Mutating a helical minibinder against a DUF2188 protein

The target is a DUF2188 domain-containing protein from Cyanobacteriota. Its site spans a helical face, where charged residues surround a hydrophobic patch, and a set of strands with aromatic side chains and acidic loops.

Target sequence: MPWTYDDYPTSMKNLTAEVRRKAIDIANALLEDGYGDGRAIAIATAQSEKWAKRRHKQIAKKNTGGTTGQAVAADDTKGDEDPIHVFADPEESGWIATQGQKRIAQGSKKADVVDKASEKAKAQKTELCIHNRQGDIIEERNYS

Starting binder, 72 residues: DEDDDDDLFLLMQYLYLRRRYGRRGGVREVVAKLSPRIRRLFRAFADDDGGDEDDVEDFVSFLMARRAARAQ

Computed backbone of the complex, before any changes:
């Protein structure tokens, strides 16, 4: 049920035209991805507002006070439960272990980085994914 | 699904390496490696001309929230 710039949900009426067009584009992409109408609209409205804030754009028309969509916030309070990945550094020789966006280990020998990542994964009871130099996962260890 | 988790890792890896090594650009290259489904979503979230590193950060936040909701 795709929306258009001329036929869009009433909840988007109070967005400025620029932000509304962005929200419509996001909502339609979410519909294609299998989201229901309500979820797609809520996510798209929140994401278009993030997009607009970063670019210092006016989000809502002056004469309305209550027509922003519900934000679907990222919940990264459980960052310690993210899988840990060990992969080869594509820029330098060596190996890196990350959890989310955070480096937790690095070194020249894969075995040393895997050992450190394994200790962290065991302590946190999370998954460890080990990649080859091509980026393929070659081993998964589940400590949860 | 598992394709989503692979794409999320790829984007997180991109952000980590960019931050670690201070590099600019490369968004177009990393987006080209995404599954077609996730790439289409990213292009909708970003600007028409392919997006920037901030767009990647916002999209990663969305994928992380989606992953967390599925895990519940």
């Amino acid at each position: 049920m795709p929306w258009t710039y001329d036929d869009y949900p009433t909840s988007m009426k109070n967005l400025t035209a620029e932000v509304r067009r962005k929200a419509i584009d996001i909502a339609n992409a979410l519909l294609e991805d299998g989201y229901g109408d309500g979820r797609a609209i809520a996510i798209a409205t929140a994401q278009s507002e993030k997009w607009a804030k970063r670019r210092h754009k006016q989000i809502a028309k002056k004469n309305t006070g209550g027509t922003t969509g519900q934000a679907v916030a990222a919940d990264d309070t459980k960052g310690d439960e993210d899988p840990i990945h060990v992969f080869a550094d594509p820029e330098e020789s060596g190996w890196i272990a990350t959890q989310g966006q955070k480096r937790i280990a690095q070194g020249s020998k894969k075995a040393d980085v895997v050992d450190k990542a394994s200790e962290k994964a065991k302590a946190q009871k999370t998954e460890l994914c080990i990649h080859n130099r091509q980026g393929d996962i070659i081993e998964e260890r589940n400590y949860s | 699904d598992e394709d989503d988790d692979d794409d999320l890792f790829l984007l997180m890896q991109y952000l980590y390496l960019r931050r670690r090594y201070g590099r600019r650009g490369g968004v177009r290259e990393v987006v080209a490696k995404l599954s077609p489904r996730i790439r289409r979503l990213f292009r909708a979230f970003a600007d028409d001309d392919g997006g920037d590193e901030d767009d990647v950060e916002d999209f990663v936040s969305f994928l992380m929230a989606r992953r967390a909701a599925r895990a519940q």

All structures and binding effects described here are computed, not measured.

Initially, binder helix 1 lies across the target's strands, while helices 3 and 4 cover the helical face. Mutations are always in the binder, and each variant is made from and compared with the best design so far, called the reference.

1. F62W, M64R and R67M together rank far lower, and the starting design stays. In helix 4, F62 rests against target L30 and I43, M64 grazes target D82, and R67 forms a salt bridge with that aspartate. The variant cannot be placed reliably. Tryptophan may be too bulky for the patch, but the lost charge pair could also matter.

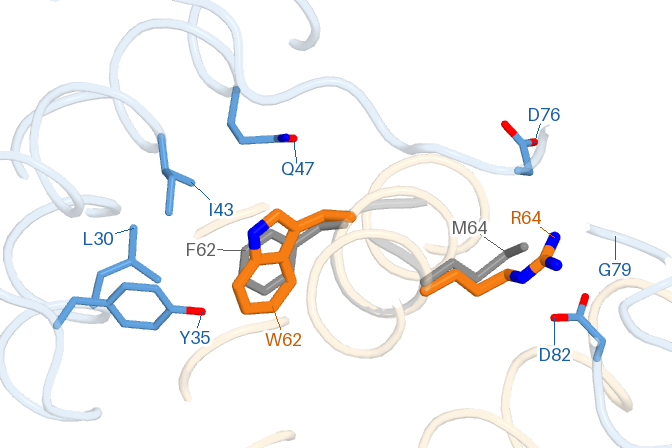
F62W and M64R overlaid on the earlier pose near target L30, I43 and D82, with old side chains gray, new ones orange and target residues blue. The close-ups each come from a single predicted structure, whose polar contacts are dashed; only those that persist from model to model count as bonds in the text.

2. Y21R, V27I and A65R leave predicted binding about unchanged and are not kept. In helix 1, Y21 hydrogen-bonds to target D89 and lies against E91 and E92 in the same loop; arginine instead pairs with target E91. Binder position 27 makes no lasting contact either way, while R65 brings positive charge near target K50. Gains and losses may cancel.

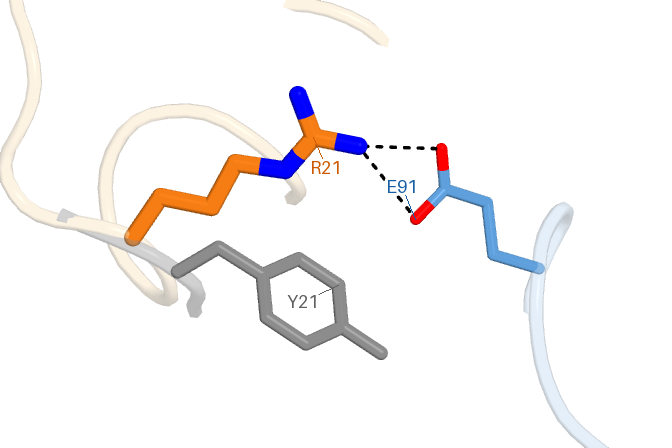
Y21R beside target E91, with the old binder overlaid on the new pose.

3. D58N is predicted to bind more tightly and becomes the reference. This helix 4 aspartate forms a salt bridge with target R54. Asparagine stays against that arginine and adds a hydrogen bond to target Q47, plausibly because an amide can donate as well as accept. The backbone of binder A46 also gains a hydrogen bond to target W51.

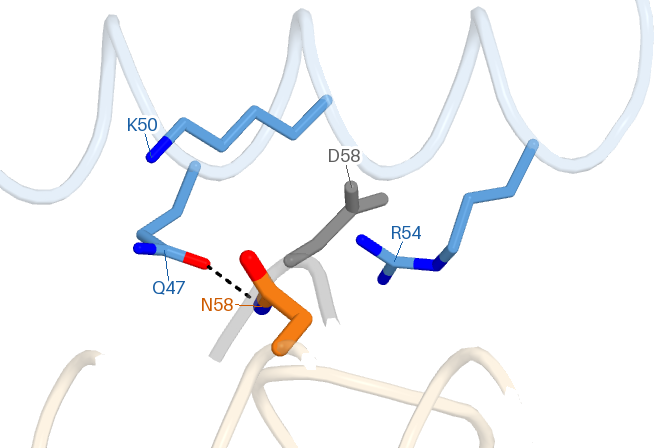
D58N with target Q47, K50 and R54.

4. R37Y is strongly disfavored by the calculation. R37, in helix 3, forms a salt bridge with target D33, and the tyrosine variant has no dependable binding pose. Since nothing else is mutated, the positive charge facing this aspartate is probably important.

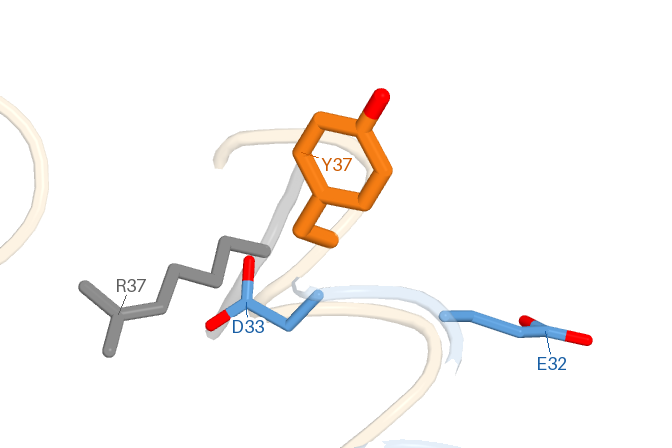
R37Y near target E32 and D33.

5. With F9R, L17M and R23S, predicted binding is essentially the same, so the reference stands. In helix 1, F9 touches target H131 and G135, and L17 touches target P90. Neither replacement keeps a steady contact, loop position 23 has none before or after, and the binder shifts. The contacts do not explain why these losses are tolerated.

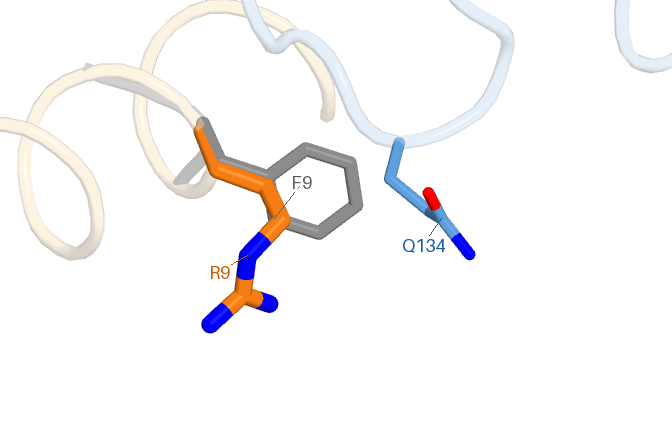
F9R near target Q134, with the old binder overlaid on the new pose.

6. M12V, L41I and E57N rank higher, and all three are carried forward. In helix 1, V12 reaches target F87 as well as H85. In helix 3, I41 keeps contact with target D33 but gives up A29 and L30. In helix 4, N57 trades contact with target Q101 for G100 and hydrogen-bonds to target D82. Removing an acid near that aspartate may help, though no mutation is tested alone.

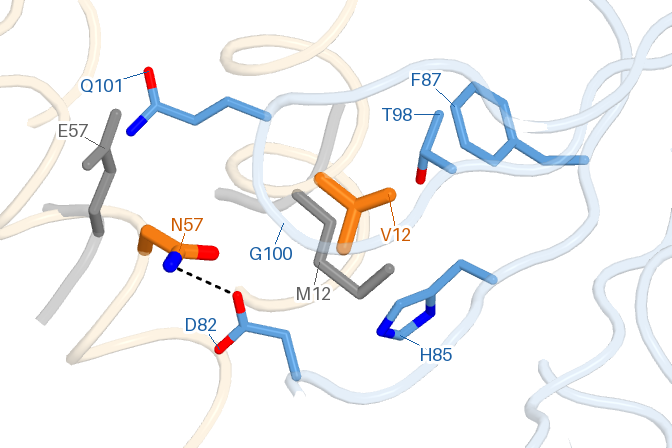
M12V and E57N with target D82, H85, F87, G100 and Q101.

7. Predicted binding is greatly reduced by D47G, N57E and N58S. Glycine removes the binder loop's hydrogen bond to target W51 and salt bridge to target R55. E57 hydrogen-bonds to target Q101 but puts negative charge beside target D82, and the short S58 hardly reaches target Q47. New salt bridges elsewhere apparently do not compensate.

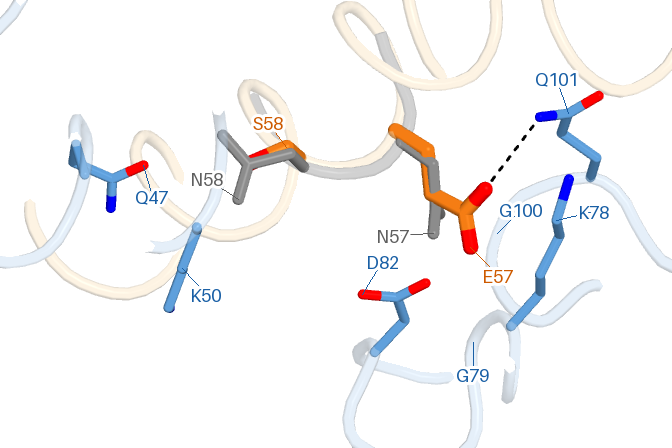
N57E and N58S with target Q47, D82 and Q101.

8. The variant with R37A, D55E and N58S ranks far lower. Alanine cannot reproduce R37's salt bridge to target D33 or its hydrogen bond to that residue's backbone. In helix 4, D55 pairs with both target R54 and R55, whereas the longer glutamate holds only the latter. S58 loses the bond to target Q47. Any of these losses could contribute.

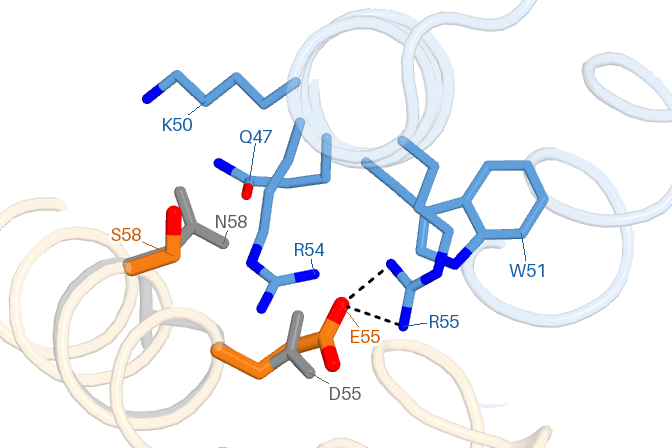
D55E and N58S near target Q47, R54 and R55.

9. F9N, F45Y and R70H are heavily disfavored by the calculation. F9 sits on target F87, H131 and G135, F45 in helix 3 meets target I26 and Q47, and R70 has no regular partner. No reliable pose emerges for the variant. Making two hydrophobic contacts more polar is a plausible cause, but their effects cannot be separated.

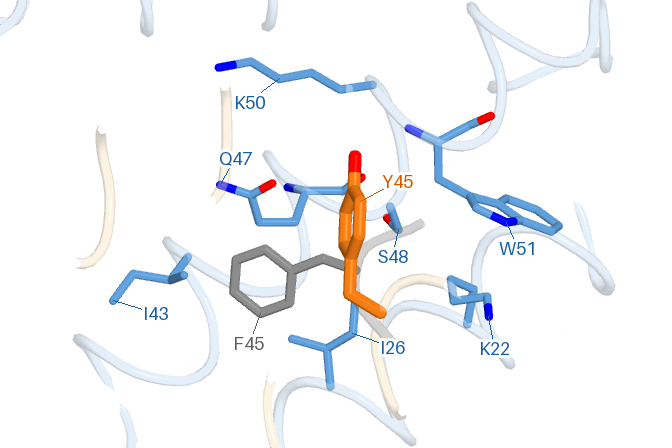
F45Y among target K22, I26, I43 and Q47.

10. Combining Q13S, N57A and N58D is predicted to make binding much weaker. Serine loses Q13's contact with target F87, and alanine loses N57's hydrogen bond to target D82. D58 restores the salt bridge to target R54 at the expense of the bond to target Q47, undoing variant 3. The binder shifts, and F9 and V12 lose strand contacts.

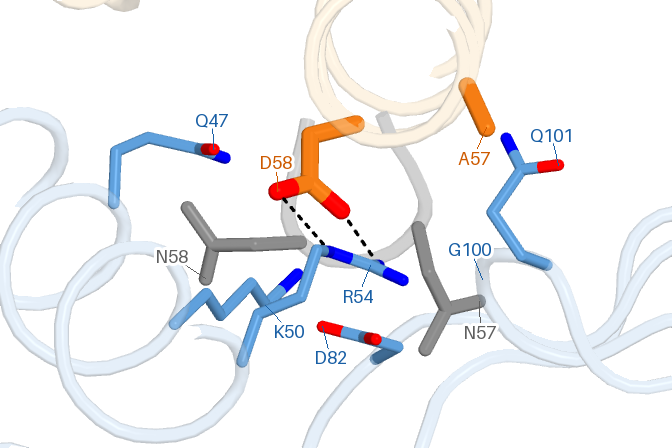
N58D and N57A with target Q47, R54, D82 and G100.

11. R20K ranks lower. This helix 1 arginine pairs with target E92 while sitting close to the like charge of target R103. Lysine keeps that salt bridge and adds one to target D89, but binder Q13, L15 and Y16 each lose a packing contact. The extra charge pair may be worth less than the packing it disturbs.

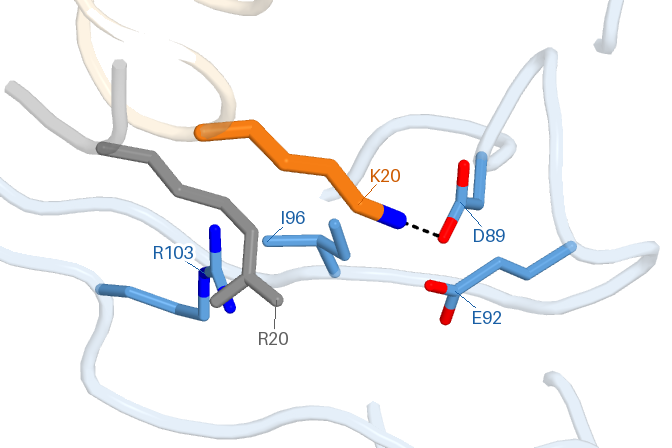
R20K with target D89, E92 and R103.

12. Y16E is predicted to bind far more weakly. From helix 1, the tyrosine nestles among target F87, P90, I96, T98 and R103 and hydrogen-bonds to target D89. Glutamate holds none of these, the pose moves, and binder F9 loses its contacts too. A broad ring probably suits this surface much better than an acid next to an aspartate.

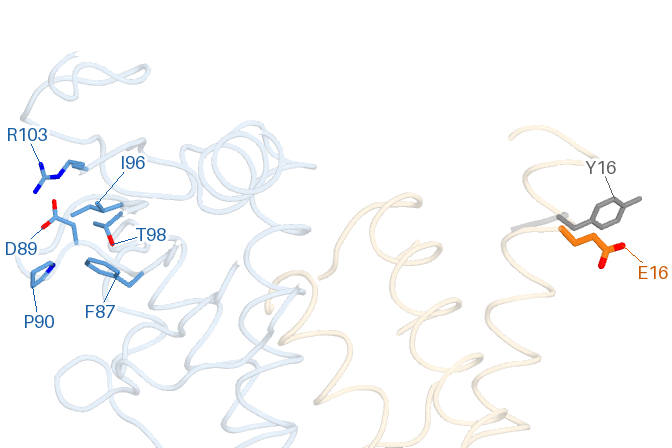
Y16E among target F87, D89, I96, T98 and R103.

13. D47Y sharply reduces predicted binding. The loop aspartate hydrogen-bonds to target W51 and pairs with target R55. Y47 spreads over both, plus target R54 and Q58, and makes a backbone hydrogen bond to the tryptophan, but the salt bridge is gone. The binder shifts and helix 1 loses some strand contacts, suggesting that added bulk cannot replace the charge.

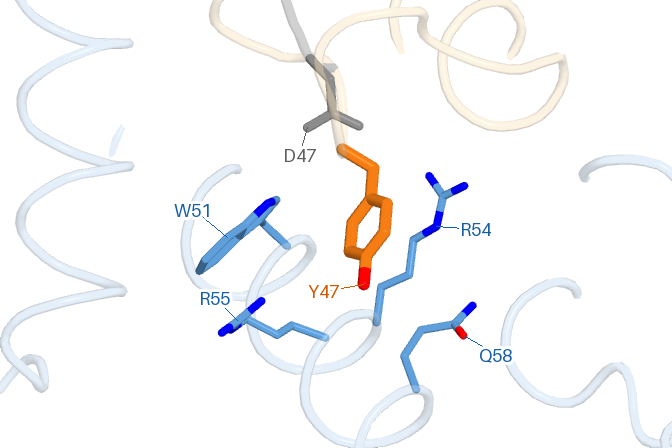
D47Y with target W51, R54, R55 and Q58, the old binder overlaid on the new pose.

14. R43A, D47S and D55F rank far below the reference. R43 in helix 3 only brushes target K22, but D47 and D55 supply salt bridges to the target's R54 and R55 patch. The calculation finds no convincing placement for the variant. Losing both acids opposite this basic patch is the likeliest explanation.

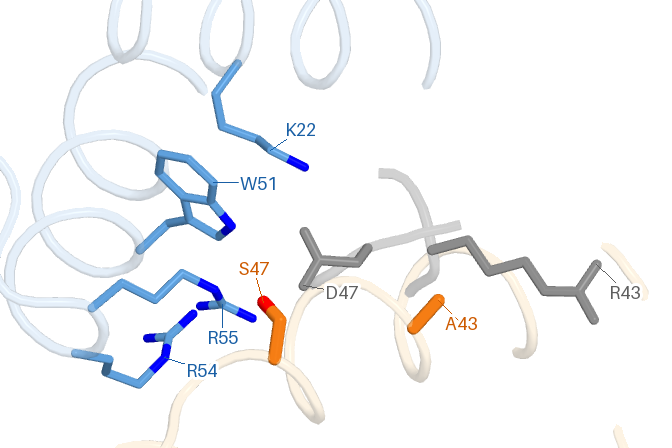
D47S and R43A overlaid on the earlier pose near target K22, W51 and R55.

15. Predicted binding is reduced with D5F, F9I and R37H. D5, early in helix 1, just reaches target I137, and phenylalanine finds no stable partner there. I9 loses F9's strand contacts, and the shorter, mostly neutral H37 scarcely meets target D33. The pose shifts, with contacts lost on both target surfaces.

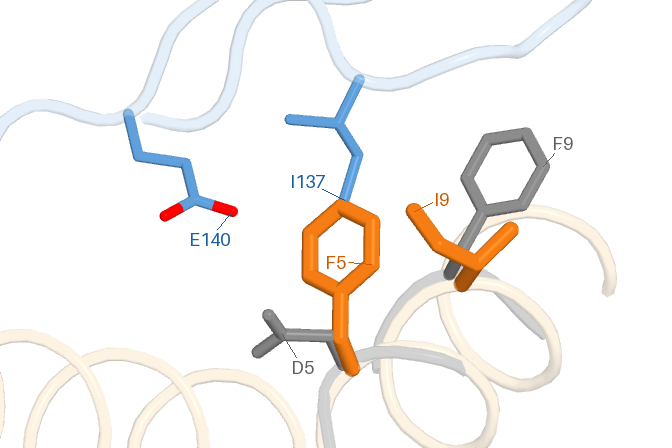
F9I and D5F near target I137 and E140, with the old binder overlaid on the new pose.

16. The calculation strongly disfavors F9H, A46S and N58W. H9 retains only target G135, and S46 keeps the backbone hydrogen bond to target K22 but not to target W51. W58 lies against target K50 and T77 instead of bonding to target Q47. The binder moves, perhaps to accommodate the large ring.

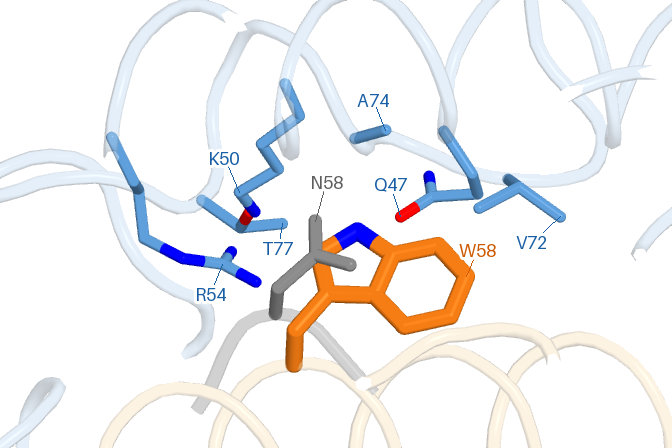
N58W with target Q47, K50, R54 and T77.

17. F9T is predicted to bind more weakly. Threonine leaves target F87, H131 and G135 and merely skims target D136, while binder Y16 loses its hydrogen bond to target D89. The ring seems to help seat helix 1 in this reference, although variant 5 loses it without penalty in an earlier background and alongside other mutations.

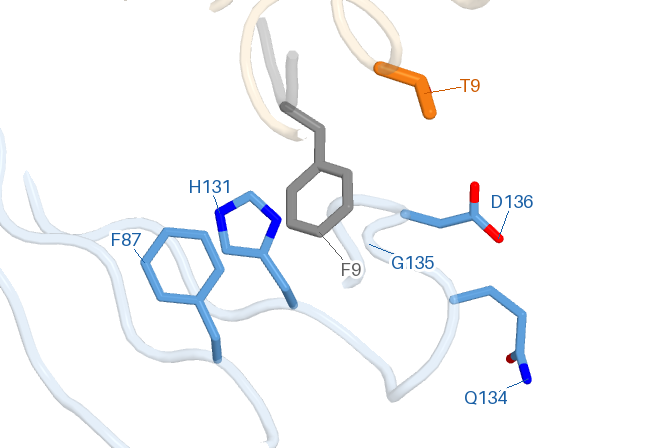
F9T with target F87, H131, G135 and D136.

The best design is variant 6, which carries M12V, L41I, E57N and D58N. It ranks far higher than the start and has a confidently predicted interface.

Final sequence: DEDDDDDLFLLVQYLYLRRRYGRRGGVREVVAKLSPRIRRIFRAFADDDGGDEDDVNNFVSFLMARRAARAQ

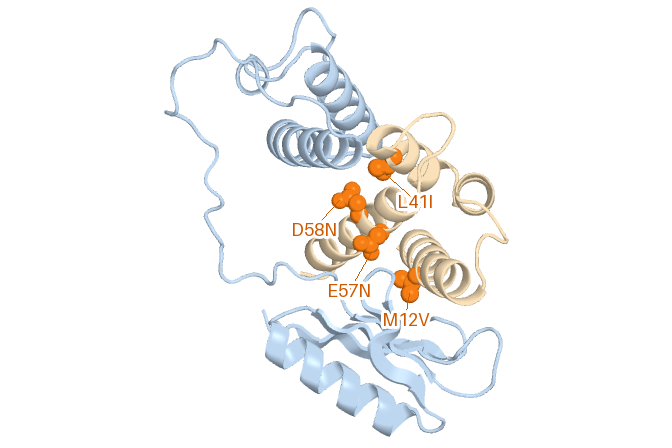
The final complex, with the target pale blue, the binder pale orange and side chains that differ from the start as orange spheres.

On the target's strands, the predictions favor aromatic and hydrophobic packing from helix 1. Binder Y16 has the strongest support, with F9 helpful in the final background and V12 lying against target H85 and F87. At binder position 20, arginine is preferred to lysine.

On the helical face, they favor complementary charges: R37 opposite target D33, and D47 and D55 opposite the target's R54 and R55 patch. Binder F45 and F62 cover the hydrophobic residues between them, though these two and D55 are only changed in combinations. A neutral amide is favored at binder position 58, facing target Q47, and possibly at 57, facing target D82. The predictions argue against trading the charged anchors for aromatic bulk, putting an acid at binder position 16, or adding a local contact at the cost of helix 1's packing.